# A nanobody against the AbiEi antitoxin, change by change

The surface covered by this nanobody lay at the C-terminal end of an AbiEi antitoxin, a type IV toxin-antitoxin transcriptional regulator from an FCB group bacterium. It was mostly helical, with hydrophobic side chains set among lysines and acidic residues.

Target sequence: MLDEAREGNMVCIRRGVYAKADQLADAMIDLNLVVPSGILCYFSAWNVHELTTSLPQSYHVAVKRGRKIVLPTYPLIELHHITDDLFEIGLEERLVSNYKIRIYDVERCVCDAVKYRNKIGQDVCAEIVKNYLSRPTRDISKLMDYANKLRVLSIIKKYLEIQL

Starting nanobody: EVQLVESGGGLVQAGGSLRLSCAASGFTISRYIMYWYRQAPGKEREWVAAISSGGSTLYADSVKGRFTISRDNSKNTVYLQMNSLKPEDTAVYYCNVDKPKYFLTDESYWGQGTQVTVSS

Backbone model:
Amino acid sequence: MLDEAREGNMVCIRRGVYAKADQLADAMIDLNLVVPSGILCYFSAWNVHELTTSLPQSYHVAVKRGRKIVLPTYPLIELHHITDDLFEIGLEERLVSNYKIRIYDVERCVCDAVKYRNKIGQDVCAEIVKNYLSRPTRDISKLMDYANKLRVLSIIKKYLEIQL
Amino acid sequence: EVQLVESGGGLVQAGGSLRLSCAASGFTISRYIMYWYRQAPGKEREWVAAISSGGSTLYADSVKGRFTISRDNSKNTVYLQMNSLKPEDTAVYYCNVDKPKYFLTDESYWGQGTQVTVSS
Repeated sequence: MLDEAREGNMVCIRRGVYAKADQLADAMIDLNLVVPSGILCYFSAWNVHELTTSLPQSYHVAVKRGRKIVLPTYPLIELHHITDDLFEIGLEERLVSNYKIRIYDVERCVCDAVKYRNKIGQDVCAEIVKNYLSRPTRDISKLMDYANKLRVLSIIKKYLEIQL
Repeated sequence: EVQLVESGGGLVQAGGSLRLSCAASGFTISRYIMYWYRQAPGKEREWVAAISSGGSTLYADSVKGRFTISRDNSKNTVYLQMNSLKPEDTAVYYCNVDKPKYFLTDESYWGQGTQVTVSS
């Protein structure tokens, strides 16, 4: 009954999220060799924050624009080049299976979902926003601030209008 | 033409209260989420509170428990009751609505603002 704080992620989560947690810790070790100072983003960050159940096909890593990185055939990495002034918005460090990773926080993740809504699907984006708004730890001031800086404020407001 | 007109600002001592009003014309507020923002001298405009068409409310952490947003659709008006005012609440307060035509079309309307000054 009581033994599931870590093994609950291993036992109680869906198969993909389960494997994702272990693979993420191992991949972050490997990714630091290939993509130093990268930040976990998009589907990878959405999964870590449990904002969606969709499994990523690759590790999504943000890097500063202009970085040139030779990627190995494994693990599968999708690089996202972010301008310097937007790169650190929402950056946090998090422990996953006792390894420290660099990841975008949940508010940045919502802004990213809204920005890419046409690529990931309107239904997926709406579910991410709904999941976020249900959280007692939500920080709407932070969300609104990030949305303004990331130029998605008007779209964030549309989702607030629909879901509230 | 869409207009938002704020009123109710003024000078008040710390710990005091003010009630701001935002009278809307040119559209009916009933279907829209309505926002209050504020801008202190030398700072960027920041979000304060929102109220949905159904009456659900959201507040910035800095004002939770002190400010209350409300709406009266029959008067086409939104209110901000501000209690326990602090000098850091000193700002011009703006009423705001976005009226989208489509998901990607943005029409953002702002009032002229009302000055709130909280003296220590």

Numbering is sequential along each chain, with no antibody scheme. Every structure and every effect on binding was computed, not measured.

In the starting model, the nanobody's framework residue Trp47 lay against target Ile140, Ser141 and Met144. Its Tyr35, Tyr37, Asn96 and Asp98 surrounded target Lys157, while CDR2 covered the target's terminal Leu164. This design was the first reference. All changes below were in the nanobody.

## Y35Q

Tyr35, in CDR1, rested against target Met144 and Lys157. The predicted effect of Y35Q was strongly unfavorable for binding. The mutant could not be placed reliably on the target. Glutamine probably could not replace the broad ring lying against the methionine and the lysine's aliphatic stem.

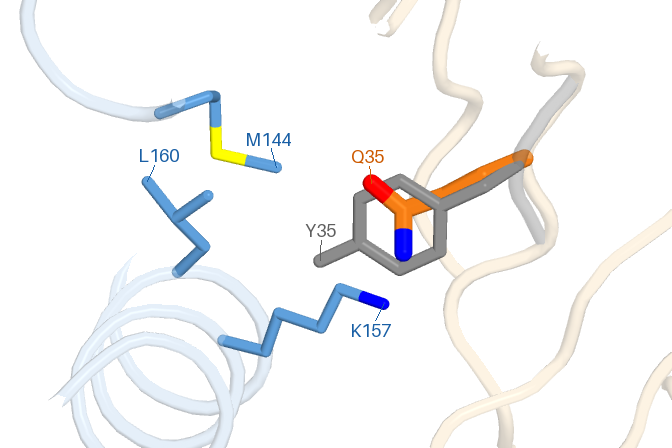
Y35Q overlaid on the reference pose near Met144, Lys157 and Leu160, with the old side chain gray, the new one orange and target residues blue. Here and below, any dashes link polar atoms that lie close in one sampled model; a bond that most other predictions lack is treated as absent in the text.

## Y32F, Y35F and L58M

Besides Tyr35, this mutant altered Tyr32, which grazed target Glu161, and Leu58, which sat against target Ile140 and Leu164. As a result of these changes, much predicted affinity was lost. No dependable pose emerged. Each change looked conservative, and the loss could not be assigned among the two missing hydroxyls and the more flexible methionine.

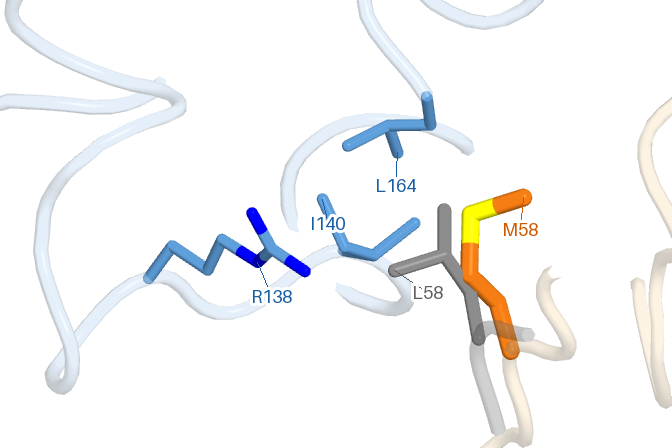
L58M beside target Arg138, Ile140 and Leu164.

## I33M

Ile33, in CDR1, packed against target Glu161. The modelled consequence of I33M for complex formation was a gain, and this mutant became the reference. Met33 reached target Leu160 as well as Glu161, and nanobody Ser56 acquired a hydrogen bond to the Leu164 backbone. The longer, unbranched side chain probably found hydrophobic surface beyond the reach of isoleucine.

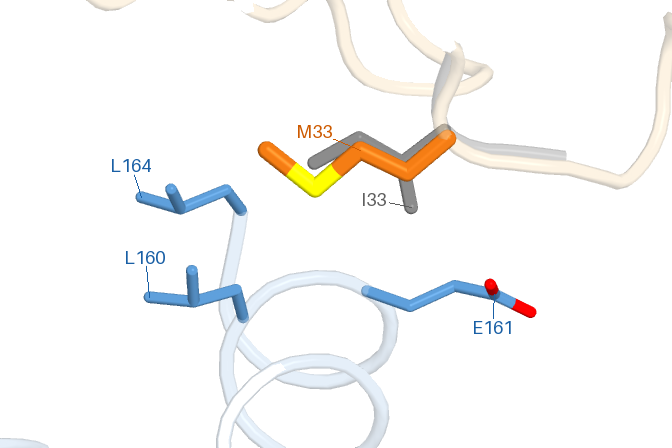
I33M with target Leu160, Glu161 and Leu164.

## F103D

Phe103, in CDR3, had no persistent contact with the target. With F103D present, the nanobody's hold was expected to stay about the same, and the change was not kept. Aspartate made no lasting contact either, which probably explained why so different a side chain mattered so little.

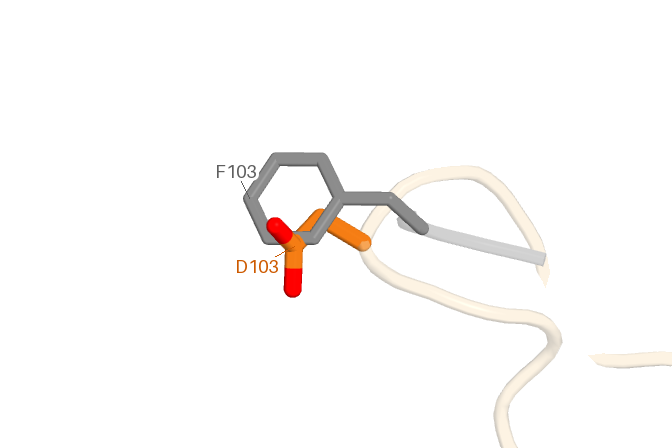
F103D, with no target residue near enough to draw.

## M33I, L58D and D106Q

Met33 touched target Leu160 and Glu161, Leu58 covered Ile140 and Leu164, and Asp106 formed a salt bridge with Lys158. If these three changes were made, the model suggested, binding would be severely compromised. The mutant had no well-defined pose. Isoleucine at 33 had supported one in the starting design, so suspicion fell elsewhere, plausibly on the carboxylate introduced between two hydrophobic target residues.

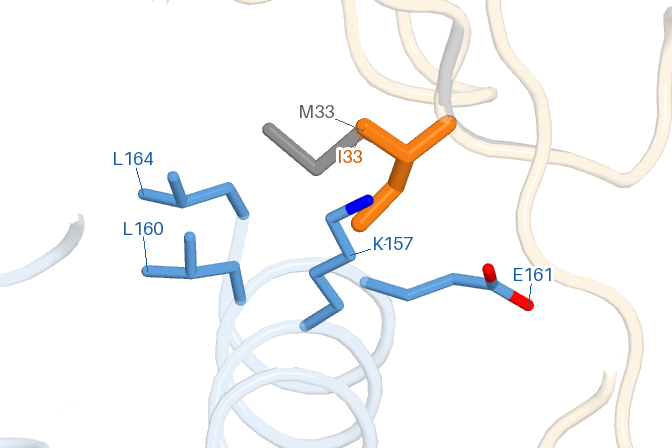
M33I overlaid on the reference pose near target Lys157, Leu160, Glu161 and Leu164.

## D98T

Asp98, in CDR3, lay against target Lys157 and formed a salt bridge with it. The computed effect of D98T was unfavorable for binding. Thr98 touched target Ser154 instead, and a neutral side chain there apparently could not make up for the lost charge pair.

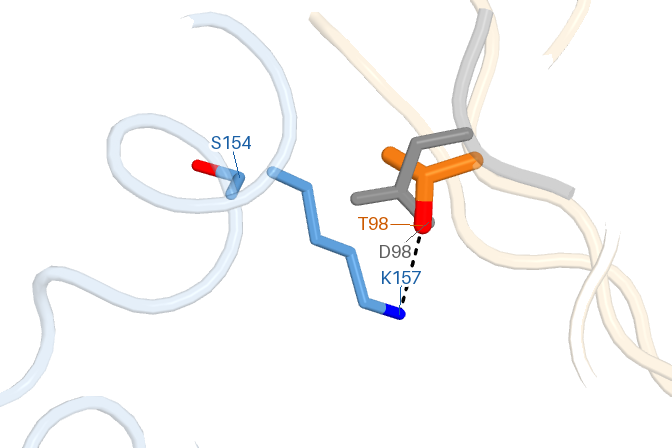
D98T with target Ser154 and Lys157.

## Y32H, K99L, L104G and D106S

Tyr32 grazed target Glu161, and Lys99 had no regular partner. Leu104 brushed target Lys158, with which Asp106 formed its salt bridge. With these four changes, predicted affinity was gained, and all passed into the new reference.

His32 and Leu99 engaged the target no more than their predecessors. The Gly104 backbone hydrogen-bonded to Lys158, while Ser106 only skimmed that lysine and Ser56 lost its bond to Leu164. The new backbone bond may have helped, though no change could be credited individually. Evidently the Lys158 salt bridge was dispensable in this setting.

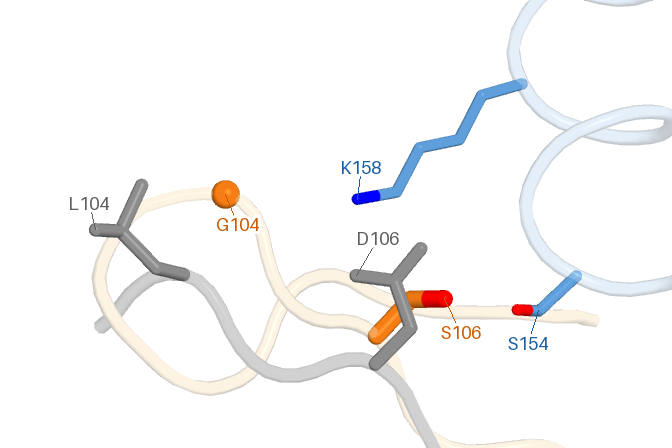
D106S and L104G near target Ser154 and Lys158.

## Y35D, L58I, D98S and T105Q

This mutant altered Tyr35 and Asp98, both on target Lys157, along with Leu58 on Ile140 and Leu164, and Thr105 at the edge of Lys158. The predicted consequence for complex formation was a large loss.

Asp35 formed a salt bridge with Lys157 but left Met144, Ser98 shifted to Ser154, Ile58 kept only Leu164, and Gln105 had no stable partner. Nanobody Ser52 also released Leu164. New contacts appeared, including a salt bridge from nanobody Glu44 to target Lys149, but seemingly could not offset the lost hydrophobic packing.

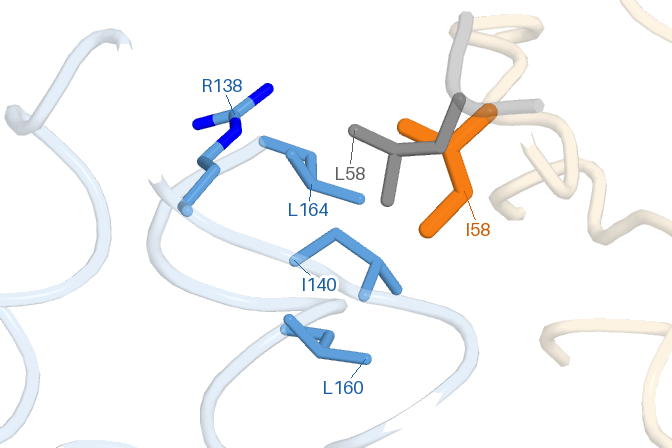
L58I among target Arg138, Ile140, Leu160 and Leu164.

## L58F, D98G and S106R

Leu58 spanned target Ile140 and Leu164, Asp98 paired with Lys157, and Ser106 skimmed Lys158. With all three replaced, the nanobody's hold was expected to loosen greatly. The model found no convincing pose. Losing the Asp98 charge had already been costly alone; a bulky ring at 58 and a positive charge near Lys158 may have compounded it.

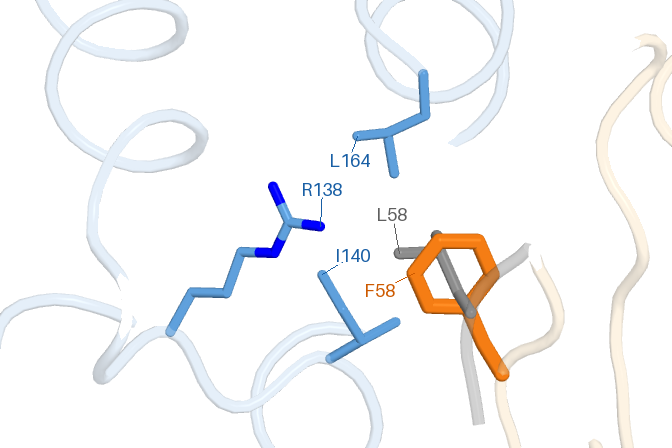
L58F beside target Arg138, Ile140 and Leu164.

## M33K, Y35M, S56I and G104E

Met33 and Tyr35 together covered target Met144, Lys157, Leu160 and Glu161. Ser56 brushed Leu164, and the Gly104 backbone bonded to Lys158. Were these changes made, modelled binding would be badly compromised. No trustworthy pose remained to inspect, but removing the Tyr35 ring and putting a charge near Leu160 were both plausible causes.

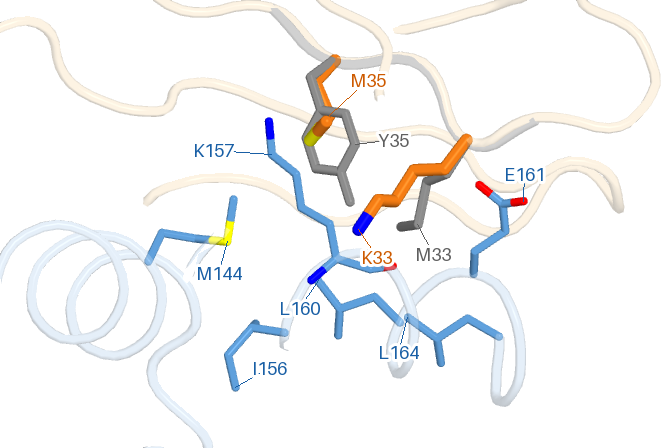
M33K and Y35M overlaid on the reference pose near target Met144, Lys157, Leu160 and Glu161.

## R31K, G54R and F103D

Arg31 grazed target Glu161, while Gly54 and Phe103 made no consistent contact. The predicted effect was favorable for binding, and the three changes were carried forward as the reference.

Lys31 still grazed Glu161, and Asp103 stayed clear of the target. Arg54 lightly touched target Ile162, Gln163 and Leu164, and nanobody Ser56 regained its hydrogen bond to Leu164 and packed against it. F103D alone had been neutral earlier, so fuller coverage of the C-terminus by CDR2 was an attractive explanation, although G54R was never isolated.

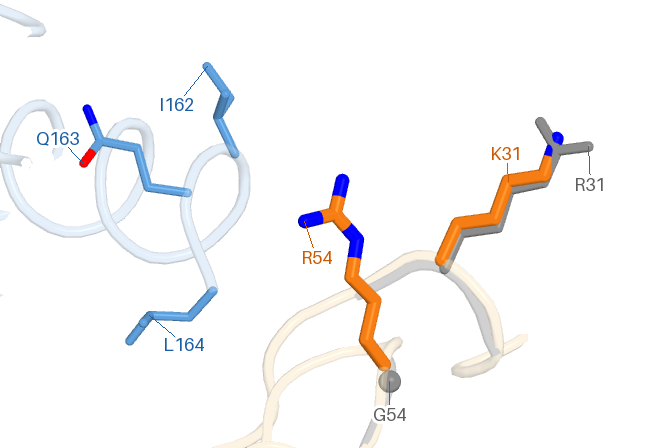
G54R and R31K, with target Ile162, Gln163 and Leu164.

## G104L

Gly104 hydrogen-bonded through its backbone to target Lys158. As a result of G104L, predicted affinity was essentially neither gained nor lost, and the reference kept glycine. Leu104 made the same bond, so this main-chain contact did not require glycine, and L104G alone was unlikely to explain the earlier gain.

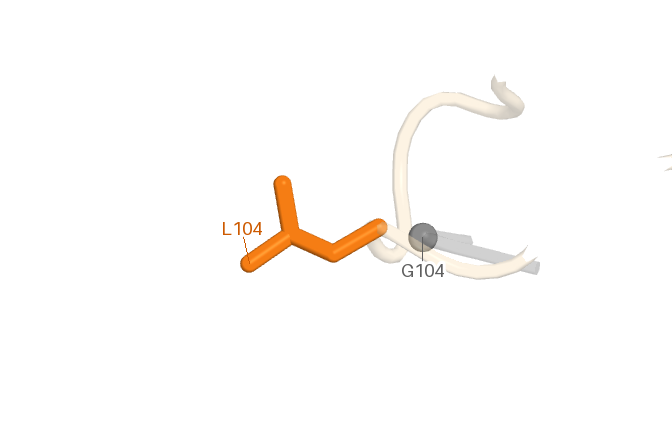
G104L, with no target residue near enough to draw.

## H32T, S52D, R54S and S106A

Ser52 lay against target Leu164 and hydrogen-bonded to its backbone. His32, Arg54 and Ser106 lightly touched Glu161, the last three target residues and Lys158, respectively. The computed consequence for complex formation was a heavy loss. The pose was left uncertain. Aspartate at 52 may have been repelled by the target's terminal carboxylate just as the nearby arginine was removed.

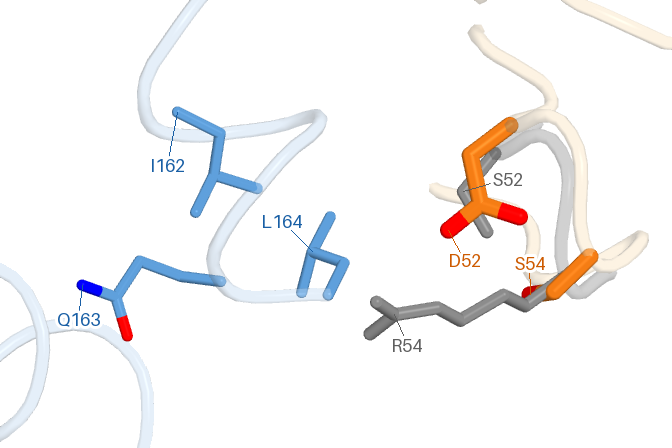
R54S and S52D near target Ile162, Gln163 and Leu164.

## Y35S, N96L and S106T

Tyr35 rested on target Met144 and Lys157, Asn96 hydrogen-bonded to Lys157, and Ser106 skimmed Lys158. With these changes present, the nanobody's hold was predicted to loosen sharply.

Ser35 and Leu96 only brushed Lys157, and Thr106 made glancing contacts with Ser154 and Lys158. Nanobody Asp98 stopped packing against Lys157, and Ser52 left Leu164. New hydrogen bonds from nanobody Tyr37 to Lys157 and from Ser53 to Glu161 apparently did not compensate for dismantling the lysine's surroundings.

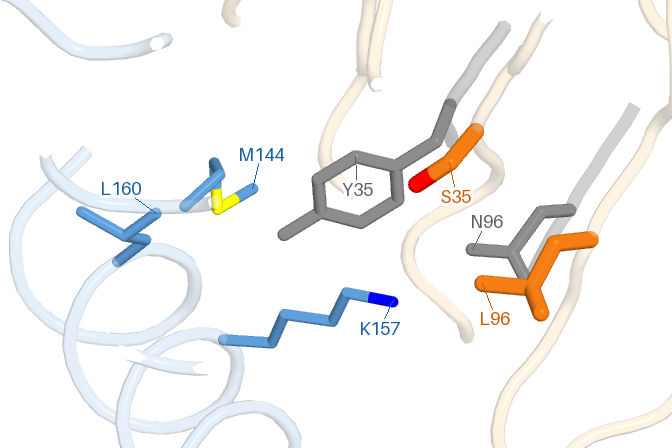
Y35S and N96L with target Met144, Lys157 and Leu160.

## S52R, T105Q and S108V

Ser52 held target Leu164 by packing and a hydrogen bond, while Thr105 and Ser108 grazed Lys158 and Lys157, respectively. If these changes were made, the model indicated, binding would be compromised, and they were not kept.

Arg52 retained Leu164 and added a bond to the Glu161 backbone, and nanobody Ser53 also bonded to Glu161. However, Ser56 lost Leu164, Leu58 lost Ile140, and nanobody Glu44 approached the similarly charged target Asp145. Gln105 and Val108 made no lasting contact. The large arginine may have displaced its CDR2 neighbors.

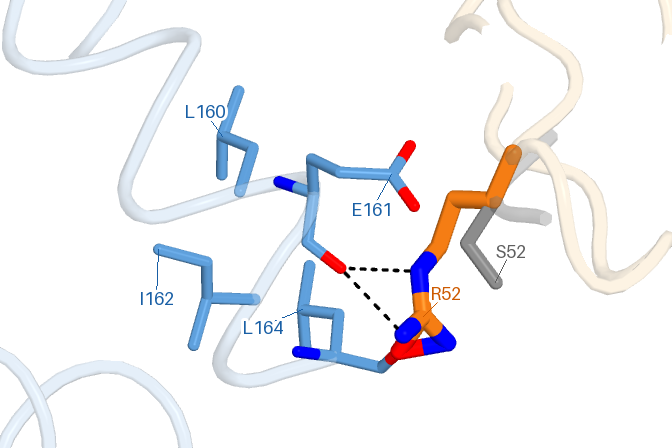
S52R among target Leu160, Glu161, Ile162 and Leu164.

## What this target wants from a binder

The best design carried R31K, Y32H, I33M, G54R, K99L, F103D, L104G and D106S. Its interface was confidently modelled, and its predicted binding was far better than at the start.

Final nanobody: EVQLVESGGGLVQAGGSLRLSCAASGFTISKHMMYWYRQAPGKEREWVAAISSRGSTLYADSVKGRFTISRDNSKNTVYLQMNSLKPEDTAVYYCNVDLPKYDGTSESYWGQGTQVTVSS

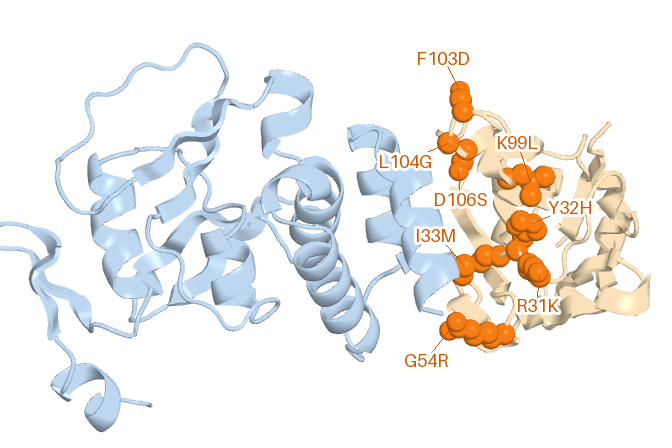
The final complex, with the target pale blue, the nanobody pale orange and side chains differing from the start as orange spheres.

The predictions favored enclosing target Lys157 with tyrosine at nanobody position 35, aspartate at 98 and, less directly tested, asparagine at 96. They also favored hydrophobic cover: Met33 reaching target Leu160, Leu58 spanning Ile140 and Leu164, and the never-varied Trp47 over Ile140 and Met144. At the target's C-terminus, the preferred arrangement had small hydrogen-bonding serines at 52 and 56, with Arg54 alongside. Positions 103 and 104 tolerated very different side chains.

The predictions argued against removing the Tyr35 ring or the Asp98 charge. Every mutant replacing Leu58 or Ser52 also fared worse, though always in company with other changes. Extra polar contacts were a poor trade when they came at the expense of packing on target Ile140, Met144 or Leu164.